Engineer: How does a small helical binder cover a greasy protein surface with charged side chains along its edges? That is the problem at this site on cellulose synthase.

The target sequence: MPLEIAVNEPDNHSKHIEHYAQRHCSTQWRLFLELVFDELFNSAGKEESSGFWRHIGSRMAIEMPMGECATLESLEKAINEALNLLDWGYVSIIAEHQKMRICHSACPIPGDSQEGIDIGLLAMSALLEGLYKGWLSQQGGDMEVPITCISCNAEQRECTFLYGR

The starting minibinder: SLSKEEIKARLRRILGPEDQGALYFVIIADEVAEQASKGNRKFYKNLFDFLERLAVEMLKAQGASPEEIEEFKELMQALWDVSN

In silico complex, binder last:
């Protein structure tokens, strides 16, 4: 049954109601990921755990394929629609000379301690590298061009990814 | 014996076929089993068992019957065996 949307204002009120409904699904996902992040990191260490999460991200892109996006604006919109369903924040995509910058805000980084936050940040940034790589490859992106997390701010829940040399 | 795709579909049905979390769980579990076939098998087996324990606790909290929980465990074993 579709969510009931109370429309008192144009887009803002409807977004709030949909956001609430998506939170319950996303909250279960957040708790699940936190437990798995901790288990993998403590058992395999940084390098192997990051590789695993990058792989998971690429598989998620396959399971949530993106249709053709003719413009940067349509790509940004499509990515944000997928992230909204996951309650994984939102992105702003900025074209730069020969590069593309993906600024991810409200990034879901679980953990209450500094160690848990650091483990979660490593895992989520790797997963998002794989996810964005997979989605961009679907748009015809060159598989040899890397997606790299170039900065993460756990306190502001922001991570920036660079697609390009 | 069941194909990997049928095992995954049955796992999703038990966990909740409309639940995005069920899809993500199956993706992660399948990848753990596949990575175990490529090396570090003891580590990935421990992680796979951990994933099963988490899912069983979630199923219990949702009121799954003992029969559903047993079927889930059998399917998890089958998912592991298909890759290993």
């Amino acid at each position: 049954m579709p969510l009931e949307i109370a429309v008192n204002e144009p887009d803002n009120h409807s977004k709030h109601i949909e956001h609430y409904a998506q939170r319950h699904c996303s909250t279960q996902w957040r708790l699940f990921l936190e437990l798995v992040f901790d288990e993998l990191f403590n058992s395999a260490g940084k390098e192997e755990s990051s590789g695993f999460w990058r792989h998971i991200g690429s598989r998620m892109a396959i399971e949530m394929p993106m249709g053709e996006c003719a413009t940067l604006e349509s790509l940004e919109k499509a990515i944000n629609e997928a992230l909204n369903l996951l309650d994984w924040g939102y992105v702003s995509i900025i074209a730069e000379h020969q590069k593309m910058r993906i600024c991810h805000s409200a990034c879901p980084i679980p953990g209450d301690s500094q160690e848990g936050i650091d483990i979660g940040l490593l895992a989520m940034s790797a997963l998002l590298e794989g996810l964005y790589k997979g989605w961009l490859s679907q748009q015809g992106g060159d598989m040899e061009v890397p997606i790299t997390c170039i900065s993460c701010n756990a306190e502001q829940r922001e991570c920036t990814f660079l697609y390009g040399r | 014996s069941l194909s990997k795709e049928e095992i995954k579909a049955r796992l999703r049905r038990i966990l909740g076929p409309e639940d995005q979390g069920a899809l993500y769980f199956v993706i992660i579990a399948d990848e753990v089993a596949e990575q175990a076939s490529k090396g570090n098998r003891k580590f990935y087996k421990n992680l796979f068992d951990f994933l099963e324990r988490l899912a069983v606790e979630m199923l219990k909290a949702q009121g799954a019957s003992p029969e559903e929980i047993e079927e889930f465990k059998e399917l998890m074993q089958a998912l592991w065996d298909v890759s290993n």

Analyst: It has to fit nonpolar side chains together without stranding polar groups. Here the binder's second and third helices lie against a mostly helical surface that includes target Phe32, Phe52 and Arg59. All structures and outcomes we discuss are computed, and no affinity is measured.

Engineer: What does p.Glu34Gln/p.Phe43Tyr do to the binder?

Analyst: It comes out behind the start in the prediction. Binder Glu34 forms a salt bridge with target Arg59, and Phe43 rests on target Leu40, Ser43 and Ala44. The variant has no reliable placement, so either the lost charge or the added hydroxyl could be responsible.

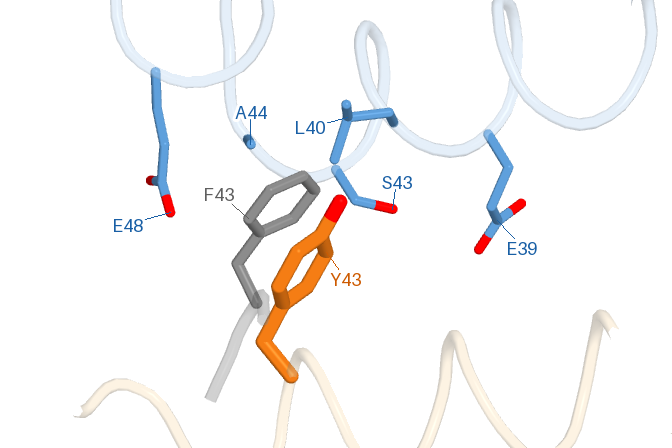
Binder change p.Phe43Tyr near target Leu40, Ser43 and Ala44, with the old side chain gray, the new one orange and target residues blue. In every panel, a dashed line is a polar contact in that particular model; only those that persist from model to model count as bonds in the text.

Engineer: And p.Ile27Thr/p.Leu47Asp?

Analyst: This pair also comes out behind. Binder Ile27 lies against target Ile56 and Glu63, while Leu47 only grazes target Glu39 and Leu40. Threonine offers less nonpolar surface, and aspartate might repel Glu39, but the variant's position is too uncertain to check either idea.

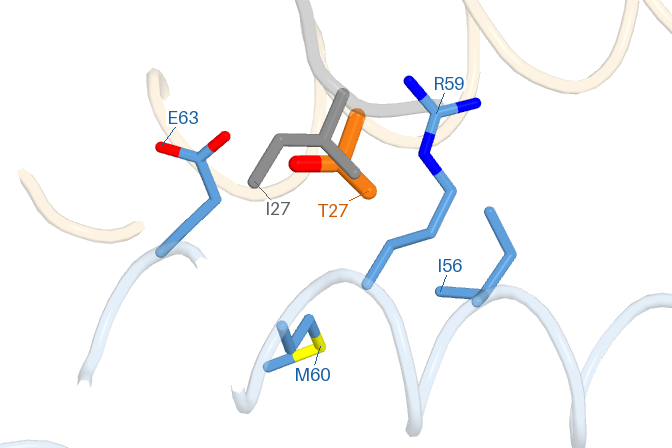
Binder change p.Ile27Thr with target Ile56, Arg59, Met60 and Glu63.

Engineer: What about p.Tyr44Ile alone?

Analyst: The prediction puts it behind, with no dependable binding geometry. Binder Tyr44 leans on target Phe52, and a shorter, branched side chain may be a poor substitute for that ring.

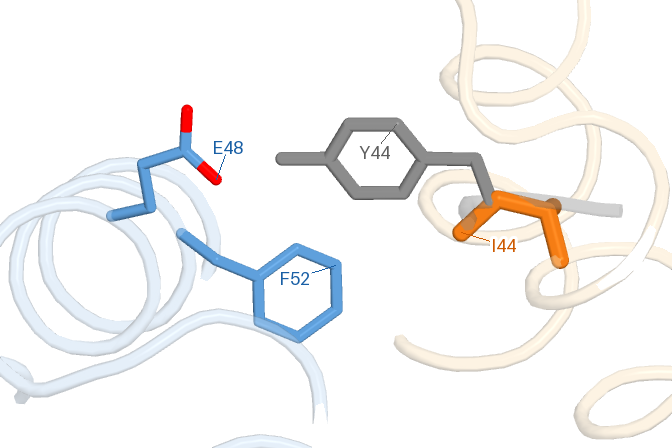
Binder change p.Tyr44Ile beside target Glu48 and Phe52.

Engineer: How does p.Glu31Gln fare?

Analyst: It comes out behind. Binder Glu31 lies along target Phe52, His55, Ile56 and Arg59, hydrogen-bonding to the histidine and pairing with the arginine's charge. The variant's placement is unresolved, but glutamine would keep a polar group in this enclosed spot without the salt bridge to offset shedding its water.

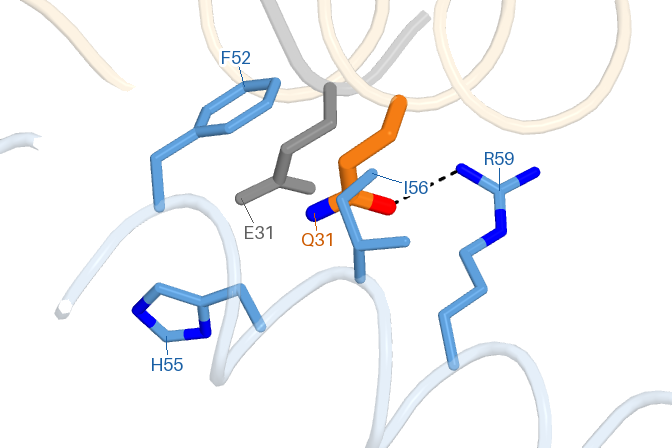
Binder change p.Glu31Gln among target Phe52, His55, Ile56 and Arg59.

Engineer: Suppose we take p.Tyr44Lys/p.Leu47Arg.

Analyst: That comes out behind in the prediction, without a trustworthy arrangement. The binder gives up the ring touching target Phe52 and the leucine near target Leu40. Target Glu39 and Glu48 are nearby, but the two positive charges apparently don't compensate.

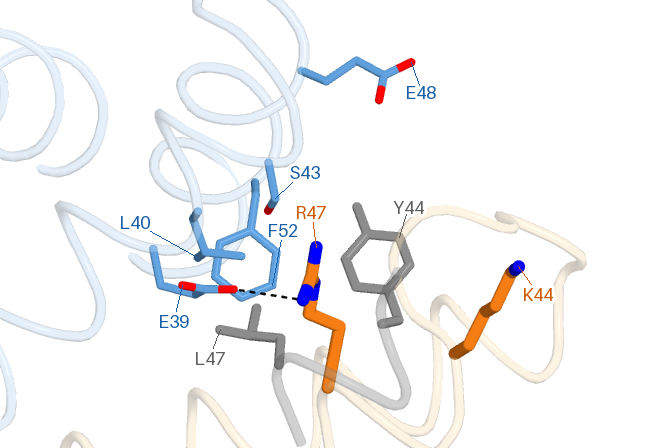
Binder changes p.Tyr44Lys and p.Leu47Arg near target Glu39, Leu40, Glu48 and Phe52.

Engineer: Where does p.Phe25Tyr/p.Ile27His land?

Analyst: Far behind, and its docking is uncertain. Binder Phe25 meets target Phe32, and Ile27 meets target Ile56. Both changes bring polar atoms to nonpolar contacts, a plausible cost that can't be assigned to either alone.

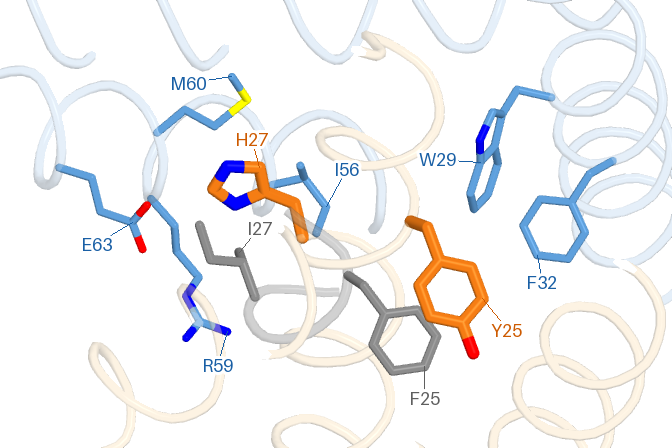
Binder changes p.Phe25Tyr and p.Ile27His with target Trp29, Phe32, Ile56 and Glu63.

Engineer: What happens with p.Val32Ala/p.Leu51Ala?

Analyst: It comes out about level, so the start remains the working design. Binder Ala32 only brushes target Phe52, which valine sat against. Ala51 keeps leucine's contact with target Phe32 but loses target Val36. Meanwhile binder Tyr24 reaches target Cys25 and binder Leu47 reaches Phe52, which may offset the trimming.

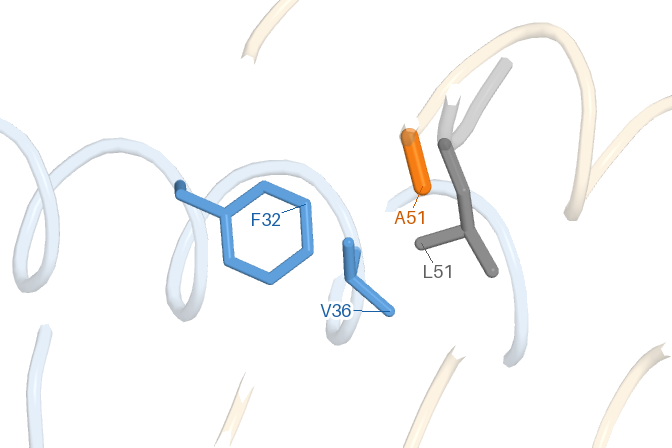
Binder change p.Leu51Ala facing target Phe32 and Val36.

Engineer: And p.Glu31Trp?

Analyst: In the prediction it falls far behind, with no credible placement. Tryptophan cannot reproduce glutamate's salt bridge to target Arg59, and it may be too bulky for the space beside target Phe52 and Ile56.

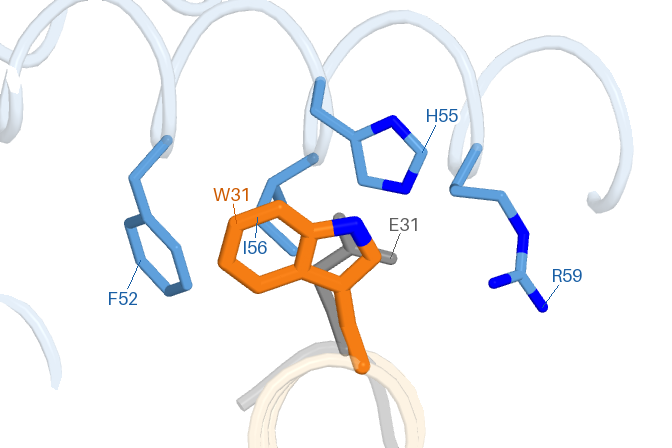
Binder change p.Glu31Trp with target Phe52, His55, Ile56 and Arg59.

Engineer: How about p.Glu31Ala/p.Ala55Met?

Analyst: This variant comes out far ahead and becomes the working design. Binder Ala31 still touches target Phe52 and Arg59, though glutamate's hydrogen bond and salt bridge are gone. Met55 reaches target Trp29 and Phe32, where alanine had no lasting contact. Binder Lys8 also no longer sits near the like-charged Arg59. Flexible methionine suits aromatic surfaces, but the two changes share the credit.

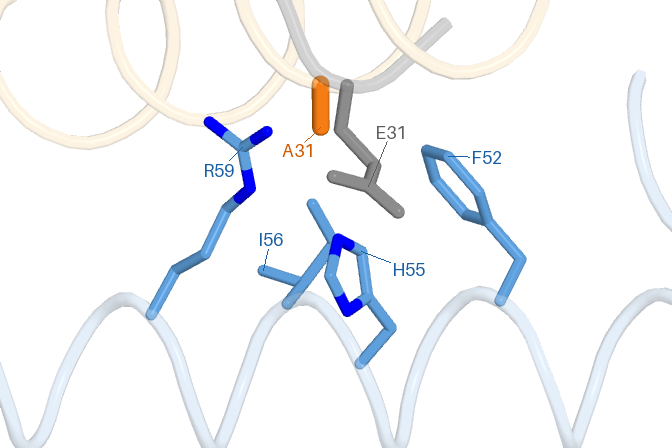
Binder change p.Glu31Ala beside target Phe52, His55, Ile56 and Arg59.

Engineer: From there, what does p.Tyr24Leu do?

Analyst: It comes out far ahead in the prediction and is carried forward. In the working design, binder Tyr24 touches target Leu33, Met60 and Trp88 and hydrogen-bonds to the tryptophan. Leucine keeps those neighbours without the bond, and binder Gln20 gains contact with target Leu85. A compact nonpolar side chain probably fits this hollow better.

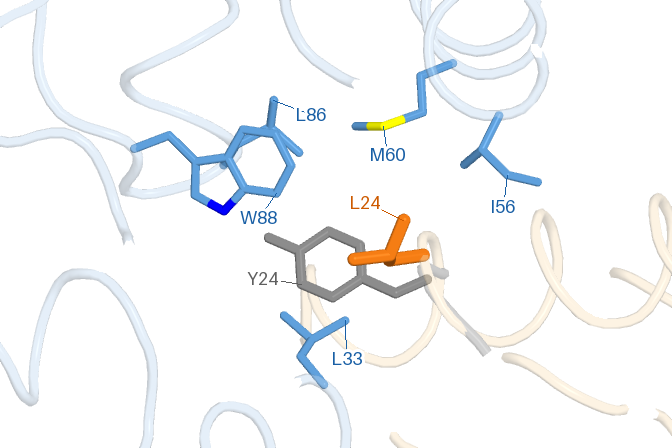
Binder change p.Tyr24Leu among target Leu33, Met60 and Trp88.

Engineer: What about p.Pro17Ala/p.Leu24Lys?

Analyst: That puts the design far behind. Binder position 17, in a loop, has no persistent target contact either way. Lys24 touches target Leu86 and Trp88 and hydrogen-bonds to the Leu86 backbone, but abandons target Leu33 and Met60. Binder Lys8 is also back near target Arg59. A charge in the greasy hollow is the likelier culprit, although losing proline could affect the loop.

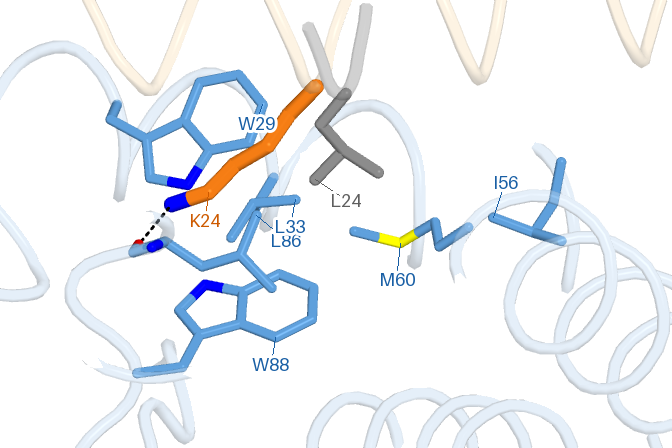
Binder change p.Leu24Lys with target Leu33, Met60, Leu86 and Trp88.

Engineer: And p.Leu23Gln?

Analyst: It comes out behind. Binder Leu23 rests on target Met64, whereas glutamine merely skims Met64 and Glu63. Binder Leu24 also loses target Trp88, suggesting that Leu23 helps seat its neighbour.

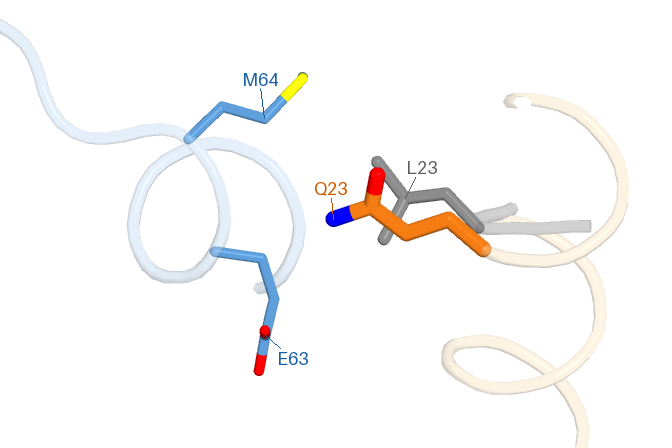
Binder change p.Leu23Gln next to target Glu63 and Met64.

Engineer: How does p.Gly21Arg/p.Leu47Phe compare?

Analyst: The prediction places it ahead, and both changes join the working design. Binder Arg21 lies on target Trp29 and Leu86, where glycine hardly reached Trp29. Phe47 turns leucine's glancing contact into packing against target Val36, Glu39, Leu40 and Phe52. Binder Asp19 loses Trp29 and Leu24 loses target Leu33, but the added coverage seems to outweigh that. Neither change is isolated.

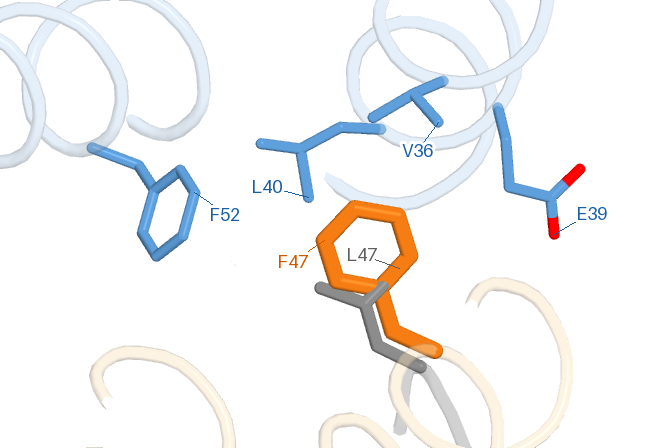
Binder change p.Leu47Phe with target Val36, Glu39, Leu40 and Phe52.

Engineer: What comes of p.Arg21Lys/p.Leu51Arg?

Analyst: It comes out far behind and cannot be placed with confidence. Lysine lacks the flat group that binder Arg21 can lay against target Trp29. Arg51 would put a charge where leucine meets target Phe32 and Val36. Since alanine is tolerated at 51 in an earlier pair, I suspect that charge, though lysine may contribute.

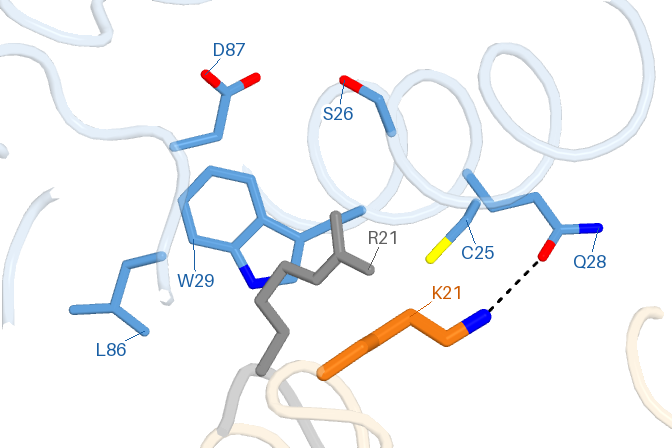
Binder change p.Arg21Lys near target Trp29, Leu86 and Asp87.

Engineer: And p.Ala31Glu/p.Phe47Leu?

Analyst: It comes out about level, and the working design stays. Binder Glu31 recovers its hydrogen bond to target His55 and salt bridge to target Arg59, while Leu47 loses target Val36 and Phe52. Binder Lys8 trades a salt bridge with target Glu63 for proximity to Arg59. Gains and losses may cancel, or these positions may matter less than Met55 and Arg21, which both remain.

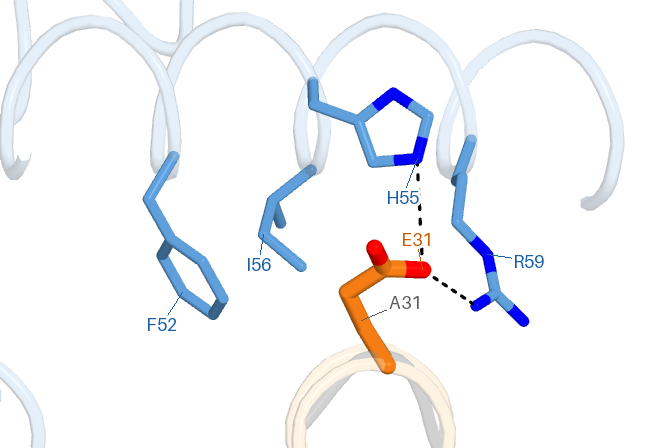
Binder change p.Ala31Glu among target Phe52, His55, Ile56 and Arg59.

Engineer: Which design is best overall?

Analyst: The one carrying p.Gly21Arg/p.Tyr24Leu/p.Glu31Ala/p.Leu47Phe/p.Ala55Met. It comes out far ahead of the start, with a confidently predicted interface.

Its sequence: SLSKEEIKARLRRILGPEDQRALLFVIIADAVAEQASKGNRKFYKNFFDFLERLMVEMLKAQGASPEEIEEFKELMQALWDVSN

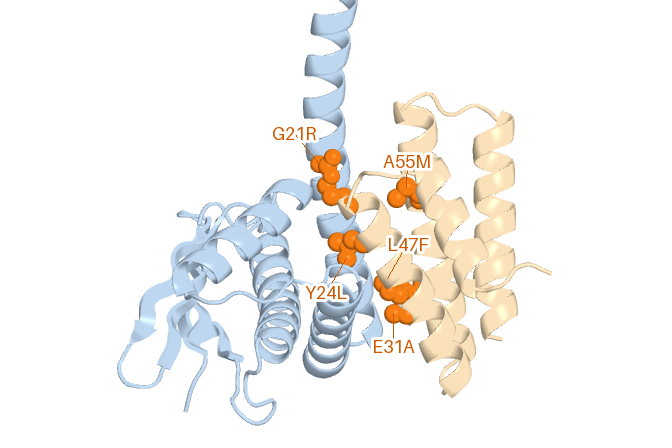
The whole final complex, with the target pale blue, the binder pale orange and side chains that differ from the start as orange spheres.

Engineer: So what does this target want from a binder?

Analyst: The predictions favor broad nonpolar coverage. The clearest single-change evidence supports binder Leu24 against target Met60 and Trp88, Leu23 against target Met64, and Tyr44 rather than isoleucine. Paired changes support Met55 and Arg21 around target Trp29, and Phe47 beside target Val36 and Phe52. Binder Phe25, Ile27, Phe43 and Leu51 supply further packing, while Asp30 and Glu34 pair with target Arg59.

At binder position 31, the predictions accept alanine or glutamate and disfavor glutamine and tryptophan. They also argue against polar replacements at 23, 25 and 27 and charges at 24, 44, 47 and 51, although most of those appear only in pairs.